# Side-chain swaps in a nanobody against a DUF4180 protein

The target is a DUF4180 domain-containing protein from Kiritimatiellales.

Target sequence: MGYQLEFENCGSYLYARLSGKDSFAASLSYWNKIADQIKQTKHDRLLVHENLIGELTEAEMYDLVVDLQDSGLIDVRIAFFDENPADESLNNLGQLVANHRGGDICIFKSLSTARRWIEQVHE

Starting nanobody, numbered sequentially along the chain: EVQLVESGGGLVQAGGSLRLSCVASGITLGDHFQAWYRQPPGNERDWVATIYYDLTGYADSVKGRFTVSRDNAKNTLYLQMNSLEPEDTATYYCWDLRNKIWGQGTLVTVSS

Backbone model:
């Protein structure tokens, strides 16, 4: 698929880092691997850190969210940070669709703010 | 010629309201993804609000004060801004994801 996916167990949350090339097929692949890892470690909190090259279309982002609705990620609080600022509007579309379908995703402009948010326990 | 043209910016006192418009020409906004962004002076461009079909989303800093809407008959995107604060001072841009087009921006200045 042209991407690398690395996990770190950060205690209260799972950290997932992505680098390399993105596509619809790659996205479906790595989000399913993240969902499997969440299931295995039994985390209910996830920090996703992306540094990928390539972009999905509007329709592909919608299809990706729909295809992942039964993955178990709907019950996971997700902090999302993408190193590429050009992806912001597409990521906002993904957040909009996912959260409307019952997800709990928040997008951040820095890893430090994402980490602070996902570490908060009172929500 | 394809363009998005924002209007409705200006100087307003804190607590006031403004309504921004973004008129599209050469493309049809339809039910597709559009967004409002803003760029405060000397800072990076920040997401404000999104619309996609009937779905709307807002940055935490504007939630409850700003409302995005679209009138497809007029091919126009709107941003209603209420209870304005000095930190809302920025150039506001509309964005169409499908065609990857920005507007030229409209300046909003909120005085204390």

All structures here, and all gains, losses and neutral effects, are computed rather than measured.

## 1. Trp95Ser/Leu97Gln

Both swaps fall in the binder's CDR3, where Trp95 rests against and hydrogen-bonds to target Ser89, and Leu97 meets target Leu90. The variant should bind less tightly than the starting nanobody, which remains the working design.

Ser95 makes no lasting contact, while Gln97 takes over the Ser89 hydrogen bond but leaves Leu90. Nearby packing shifts, and binder Arg98 gains a salt bridge to target Glu58. Lost hydrophobic surface probably outweighs that gain, though neither swap can be blamed alone.

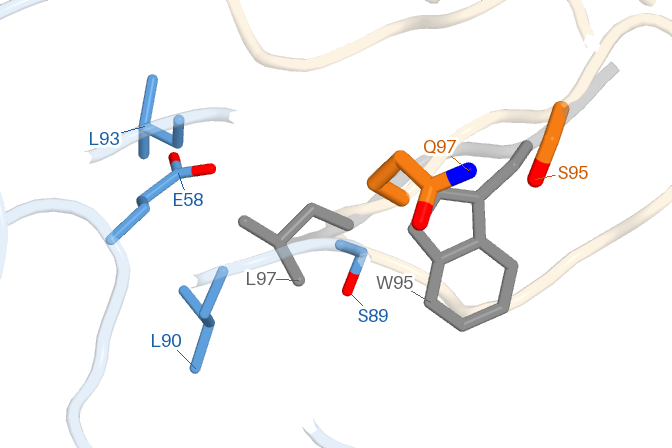
Trp95Ser/Leu97Gln, with old side chains in gray, new ones in orange, and target Glu58, Ser89, Leu90 and Leu93 in blue. The close-ups each come from a single predicted structure, whose polar contacts are dashed; the text follows the consensus of the predictions, so the two can differ.

## 2. Phe33Val/Tyr52Phe

Phe33 in CDR1 lies against target Ser89, Asn92 and Leu93, its backbone hydrogen-bonded to target Glu58. Tyr52 in CDR2 touches target Glu58, Tyr62, Leu93 and Val97. Predicted binding is greatly improved, and this variant becomes the working design.

Val33 keeps the backbone bond and now sits against Glu58 and Leu93, while Phe52 keeps the tyrosine's partners except Val97. The smaller valine may let CDR1 settle better against the target helices, but this variant cannot separate the swaps.

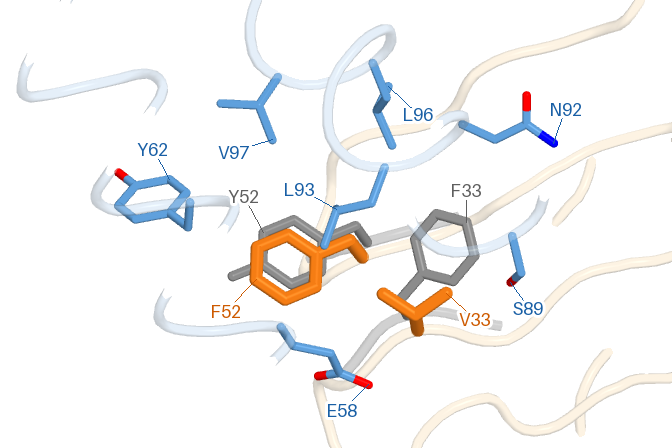
Phe33Val/Tyr52Phe with target Glu58, Tyr62, Ser89, Asn92, Leu93 and Val97.

## 3. Leu97Val

This swap shortens the CDR3 leucine that contacts target Leu90. What follows is a severe impairment of predicted binding, so Leu97 stays.

The variant cannot be placed reliably on the target, leaving no new contacts to inspect. Valine is still hydrophobic, so its shorter reach or its branching at the beta carbon is the likelier problem.

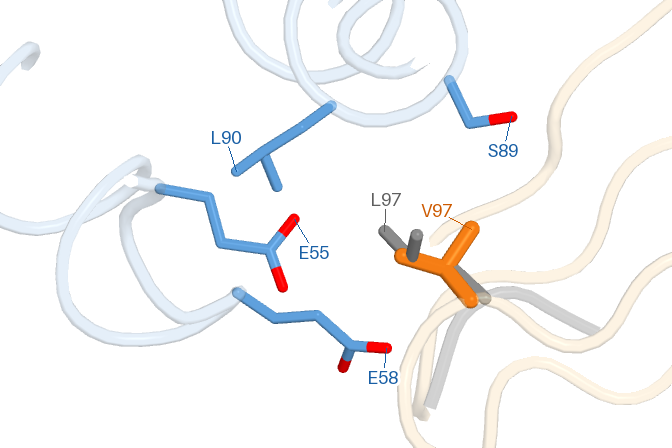
Leu97Val beside target Glu55, Glu58, Ser89 and Leu90.

## 4. Trp95Tyr

A smaller aromatic replaces the CDR3 tryptophan that covers and hydrogen-bonds to target Ser89. The computed outcome is a gain in binding, and Tyr95 joins the working design.

Tyr95 still leans on Ser89, but the hydrogen bond to that serine now comes from binder framework Tyr37. The smaller ring plausibly gives Tyr37 room to engage while keeping an aromatic face on the helix.

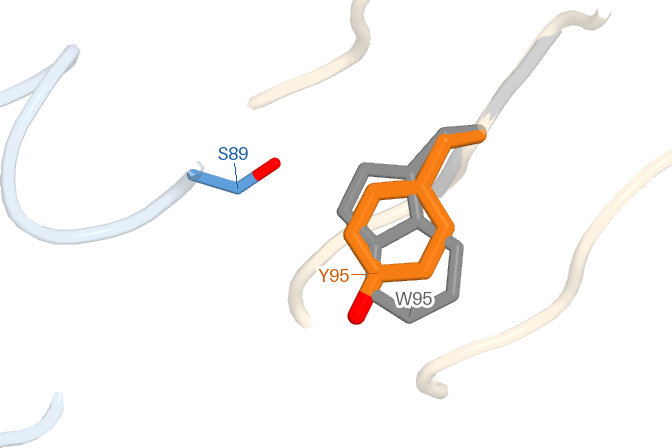
Trp95Tyr next to target Ser89.

## 5. Gly57Ile

Gly57 in CDR2 only grazes target Leu96. Given isoleucine here, the variant is expected to fall far short of the working design in binding, and glycine is kept.

Ile57 does reach target Gln95 and Leu96, and binder Phe52 picks up target Val97. However, binder Tyr37 leaves target Glu88, and binder Arg45 loses its backbone hydrogen bond to target Lys109. The added bulk may tilt the nanobody, gaining local contact at the framework's expense.

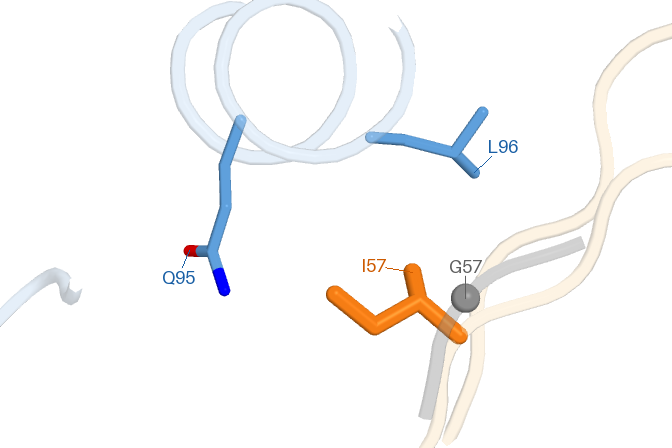
Gly57Ile with target Gln95 and Leu96.

## 6. Tyr95Pro

Proline replaces the CDR3 tyrosine that rests on target Ser89. This variant should bind far less tightly than the working design and is set aside.

No dependable model of the complex emerges. Proline removes both the aromatic ring and the backbone NH, so it may distort the base of CDR3 as well as uncover Ser89.

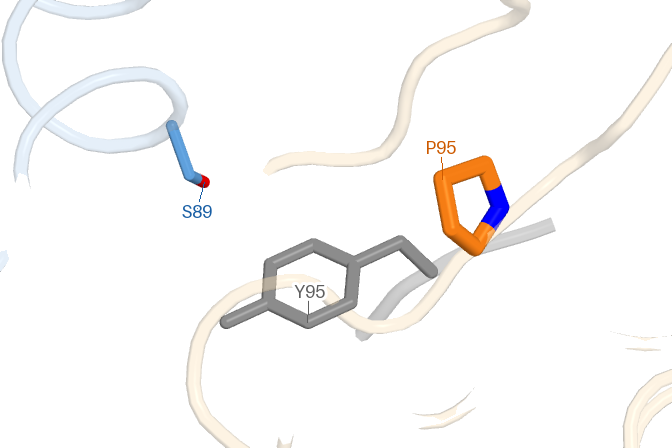
Tyr95Pro beside target Ser89.

## 7. Thr50Tyr/Leu97Tyr

Tyrosines replace CDR2 Thr50, which brushes target Asn92 and Leu96, and CDR3 Leu97, which sits against target Ser89 and Leu90. Modelled binding is greatly weakened relative to the working design, and neither swap is kept.

The binding geometry is too uncertain to assign contacts. Either ring could crowd a closely fitting surface, and their effects cannot be told apart here.

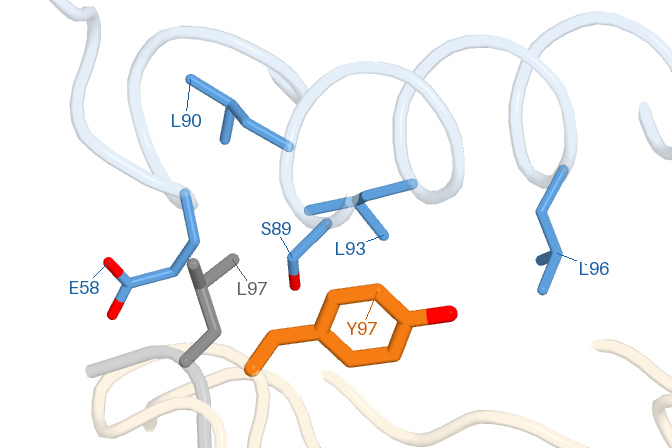
Leu97Tyr with target Glu58, Ser89, Leu90, Leu93 and Leu96.

## 8. Phe52Tyr

This swap returns the hydroxyl to the CDR2 ring, which at this stage touches target Tyr62 and Leu93. The prediction is enhanced binding, so Tyr52 goes back into the working design.

Tyr52 holds both contacts and adds packing against target Glu58. Its polar tip probably suits the border between an acidic residue and a hydrophobic patch, although no hydrogen bond is evident. This suggests that Val33 drove the gain in variant 2.

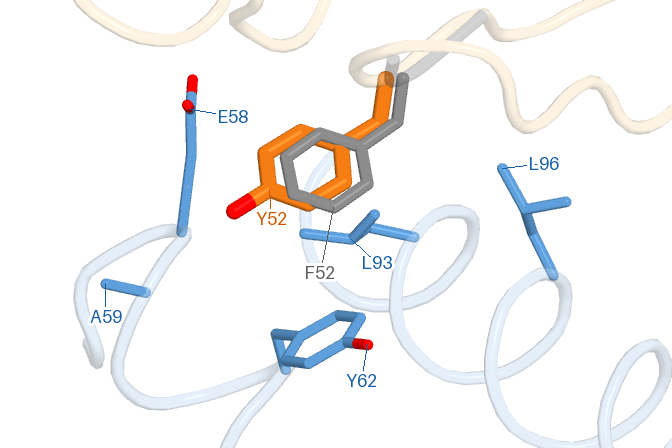
Phe52Tyr among target Glu58, Ala59, Tyr62, Leu93 and Leu96.

## 9. Arg98Thr

Arg98 in CDR3 makes only glancing contact with target Glu58. The computed outcome of placing threonine here is a loss of binding, and arginine stays.

Thr98 hydrogen-bonds to Glu58 through both backbone and side chain, and binder Leu97 now touches it too. Meanwhile, binder His32 and Tyr52 lose their packing on that glutamate. The new bonds may not repay the lost packing, and removing a positive charge near an acidic residue could add to the cost.

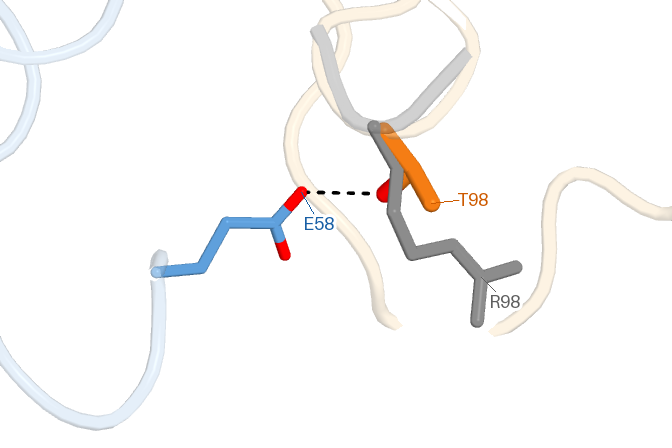
Arg98Thr next to target Glu58.

## 10. Val33Lys

Val33 in CDR1 nestles against target Glu58 and Leu93, with its backbone bonded to the glutamate. With lysine in its place, the variant is expected to bind far more weakly than the working design, which keeps valine.

No convincing bound arrangement is found. Lysine might look like a partner for Glu58, but its long, charged side chain would probably be forced into a cramped, largely hydrophobic space.

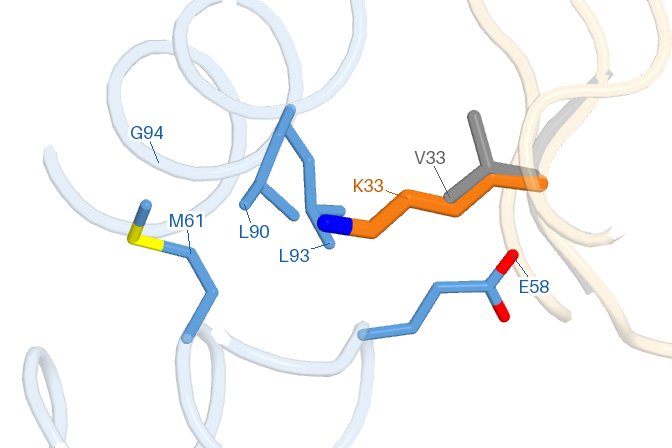
Val33Lys laid onto the earlier design's pose, with target Glu58, Met61, Leu90, Leu93 and Gly94.

## 11. Leu97Ile

The CDR3 leucine lying on target Ser89 and Leu90 is exchanged for its isomer. The variant should bind much less tightly than the working design and is dropped.

Its position on the target is unresolved. Since size and hydrophobicity hardly change, shape is the likely cause: isoleucine, like valine, branches close to the backbone, which may disturb the loop or its fit.

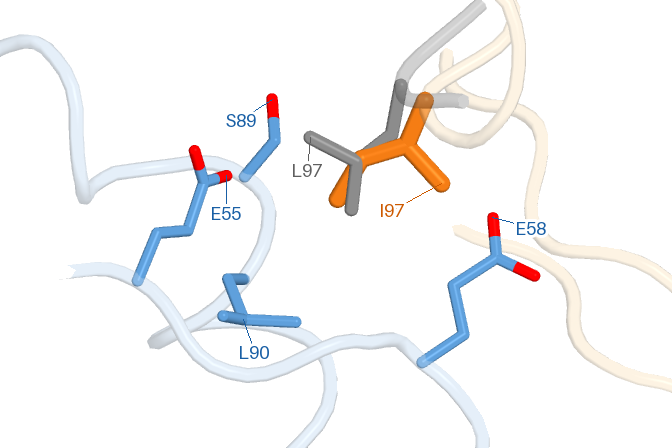
Leu97Ile with target Glu55, Glu58, Ser89 and Leu90.

## 12. Tyr95Arg/Leu97Pro

In CDR3, Tyr95 contacts target Ser89, and Leu97 spans target Ser89 and Leu90. With both replaced, predicted binding is sharply weakened, and the working design stands.

Arg95 scarcely reaches Ser89, and Pro97 touches the serine but not Leu90. Binder Lys100 also loses its salt bridge to target Glu55, suggesting a wider disturbance of the loop that either swap could cause.

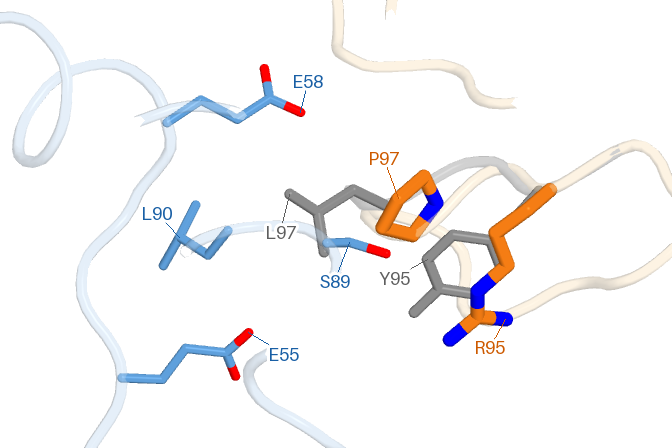
Tyr95Arg/Leu97Pro beside target Glu55, Glu58, Ser89 and Leu90.

## 13. Leu55Ile/Leu97Phe

Leu55 in CDR2 lies against target Leu96 and His100, and Leu97 in CDR3 against target Ser89 and Leu90. What follows from swapping both is a large impairment of modelled binding, so the leucines remain.

There is no trustworthy structure to interpret. A poor fit for Phe97 would agree with the other variants at that position, but Ile55 may contribute as well.

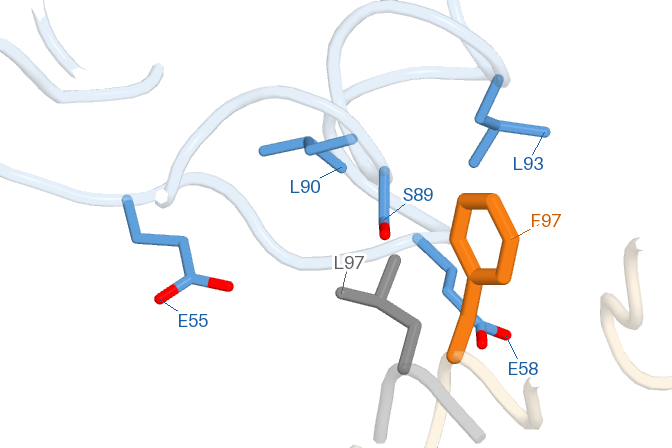
Leu97Phe with target Glu55, Glu58, Ser89, Leu90 and Leu93.

## 14. Gly57Asp

An acidic side chain is added at the CDR2 glycine that skims target Leu96. The predicted outcome is a heavy loss of binding, and the swap is discarded.

The complex cannot be modelled with confidence. A carboxylate beside a leucine would be costly to bury, but hydrophobic isoleucine also fares badly here. The simpler inference is that the position needs glycine's small size or backbone freedom.

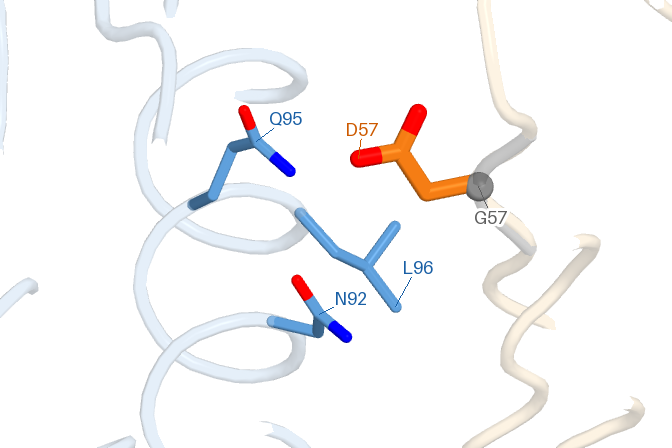
Gly57Asp laid onto the earlier design's pose, with target Asn92, Gln95 and Leu96.

## 15. Val33Phe

The original phenylalanine replaces the CDR1 valine that fits against target Glu58 and Leu93. Given this reversal, binding is expected to fall far below that of the working design, and Val33 is retained.

Phe33 preserves the backbone bond to Glu58 but stops packing on it, lying instead across target Ser89, Asn92 and Leu93. Binder Tyr52 regains target Val97. Despite this wider contact, the ring probably prevents a snug fit. Tested alone, this swap supports valine as the source of the gain in variant 2.

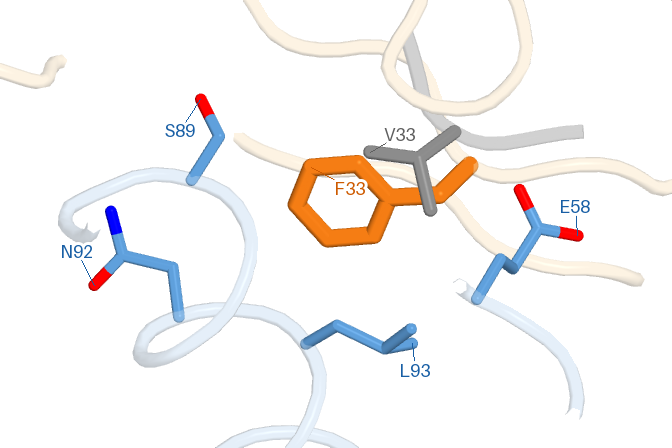
Val33Phe among target Glu58, Ser89, Asn92 and Leu93.

## 16. Ala35Asp

Ala35, at the end of CDR1, is only just in contact with target Ser89. The aspartate variant should bind about as well as the working design, and it is not carried forward.

Asp35 forms a hydrogen bond to Ser89 while binder Tyr37 loses its own. One partner seems simply to displace the other, with no net benefit.

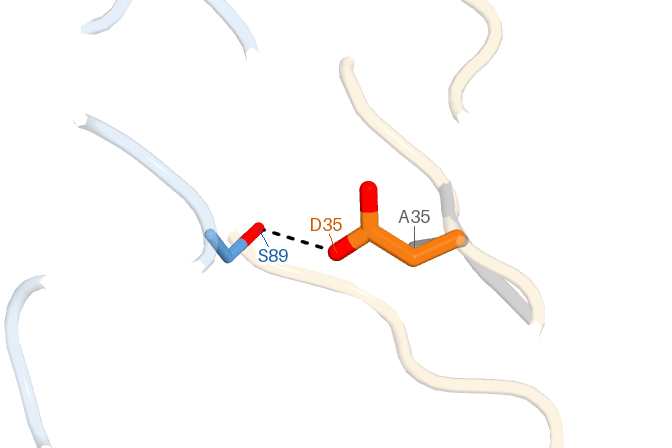
Ala35Asp next to target Ser89.

## The final design and what the target favors

The best design is variant 8, which differs from the start by Phe33Val/Trp95Tyr. It is predicted to bind far better than the starting nanobody, and its interface is modelled with confidence.

Final sequence: EVQLVESGGGLVQAGGSLRLSCVASGITLGDHVQAWYRQPPGNERDWVATIYYDLTGYADSVKGRFTVSRDNAKNTLYLQMNSLEPEDTATYYCYDLRNKIWGQGTLVTVSS

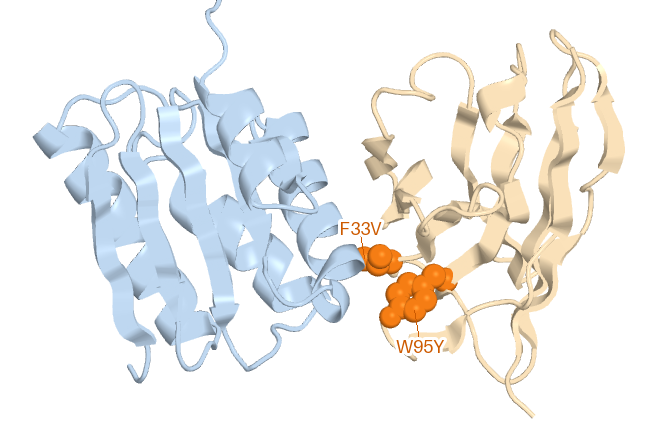
The final complex, with the target in pale blue, the binder in pale orange, and the side chains changed by Phe33Val/Trp95Tyr as orange spheres.

The predictions favor a close fit to the target's helices. Around target Glu58, that means hydrogen bonds from binder His32 and the backbone of position 33, a compact valine at 33 that also meets target Leu93, and tyrosine over phenylalanine at 52, reaching target Tyr62. Arginine is preferred to threonine at binder position 98. Around target Ser89 and Leu90, they favor tyrosine at binder position 95, a hydrogen bond from binder Tyr37, and specifically leucine at 97.

The rest of the modelled interface is less directly tested. Binder Thr50 and Leu55 cover target Leu96, binder Trp47 meets target Asn92, and binder Arg45 makes a backbone hydrogen bond to target Lys109. Salt bridges join binder Asp46 to that lysine and binder Lys100 to target Glu55.

On the binder, the predictions argue against a bulky or charged residue at 33, replacing Gly57, proline at 95, and beta-branching at 97. Aromatics at 97 look unpromising too, though they appear only in paired swaps. Above all, an added contact is not expected to help binding when it displaces a useful one elsewhere.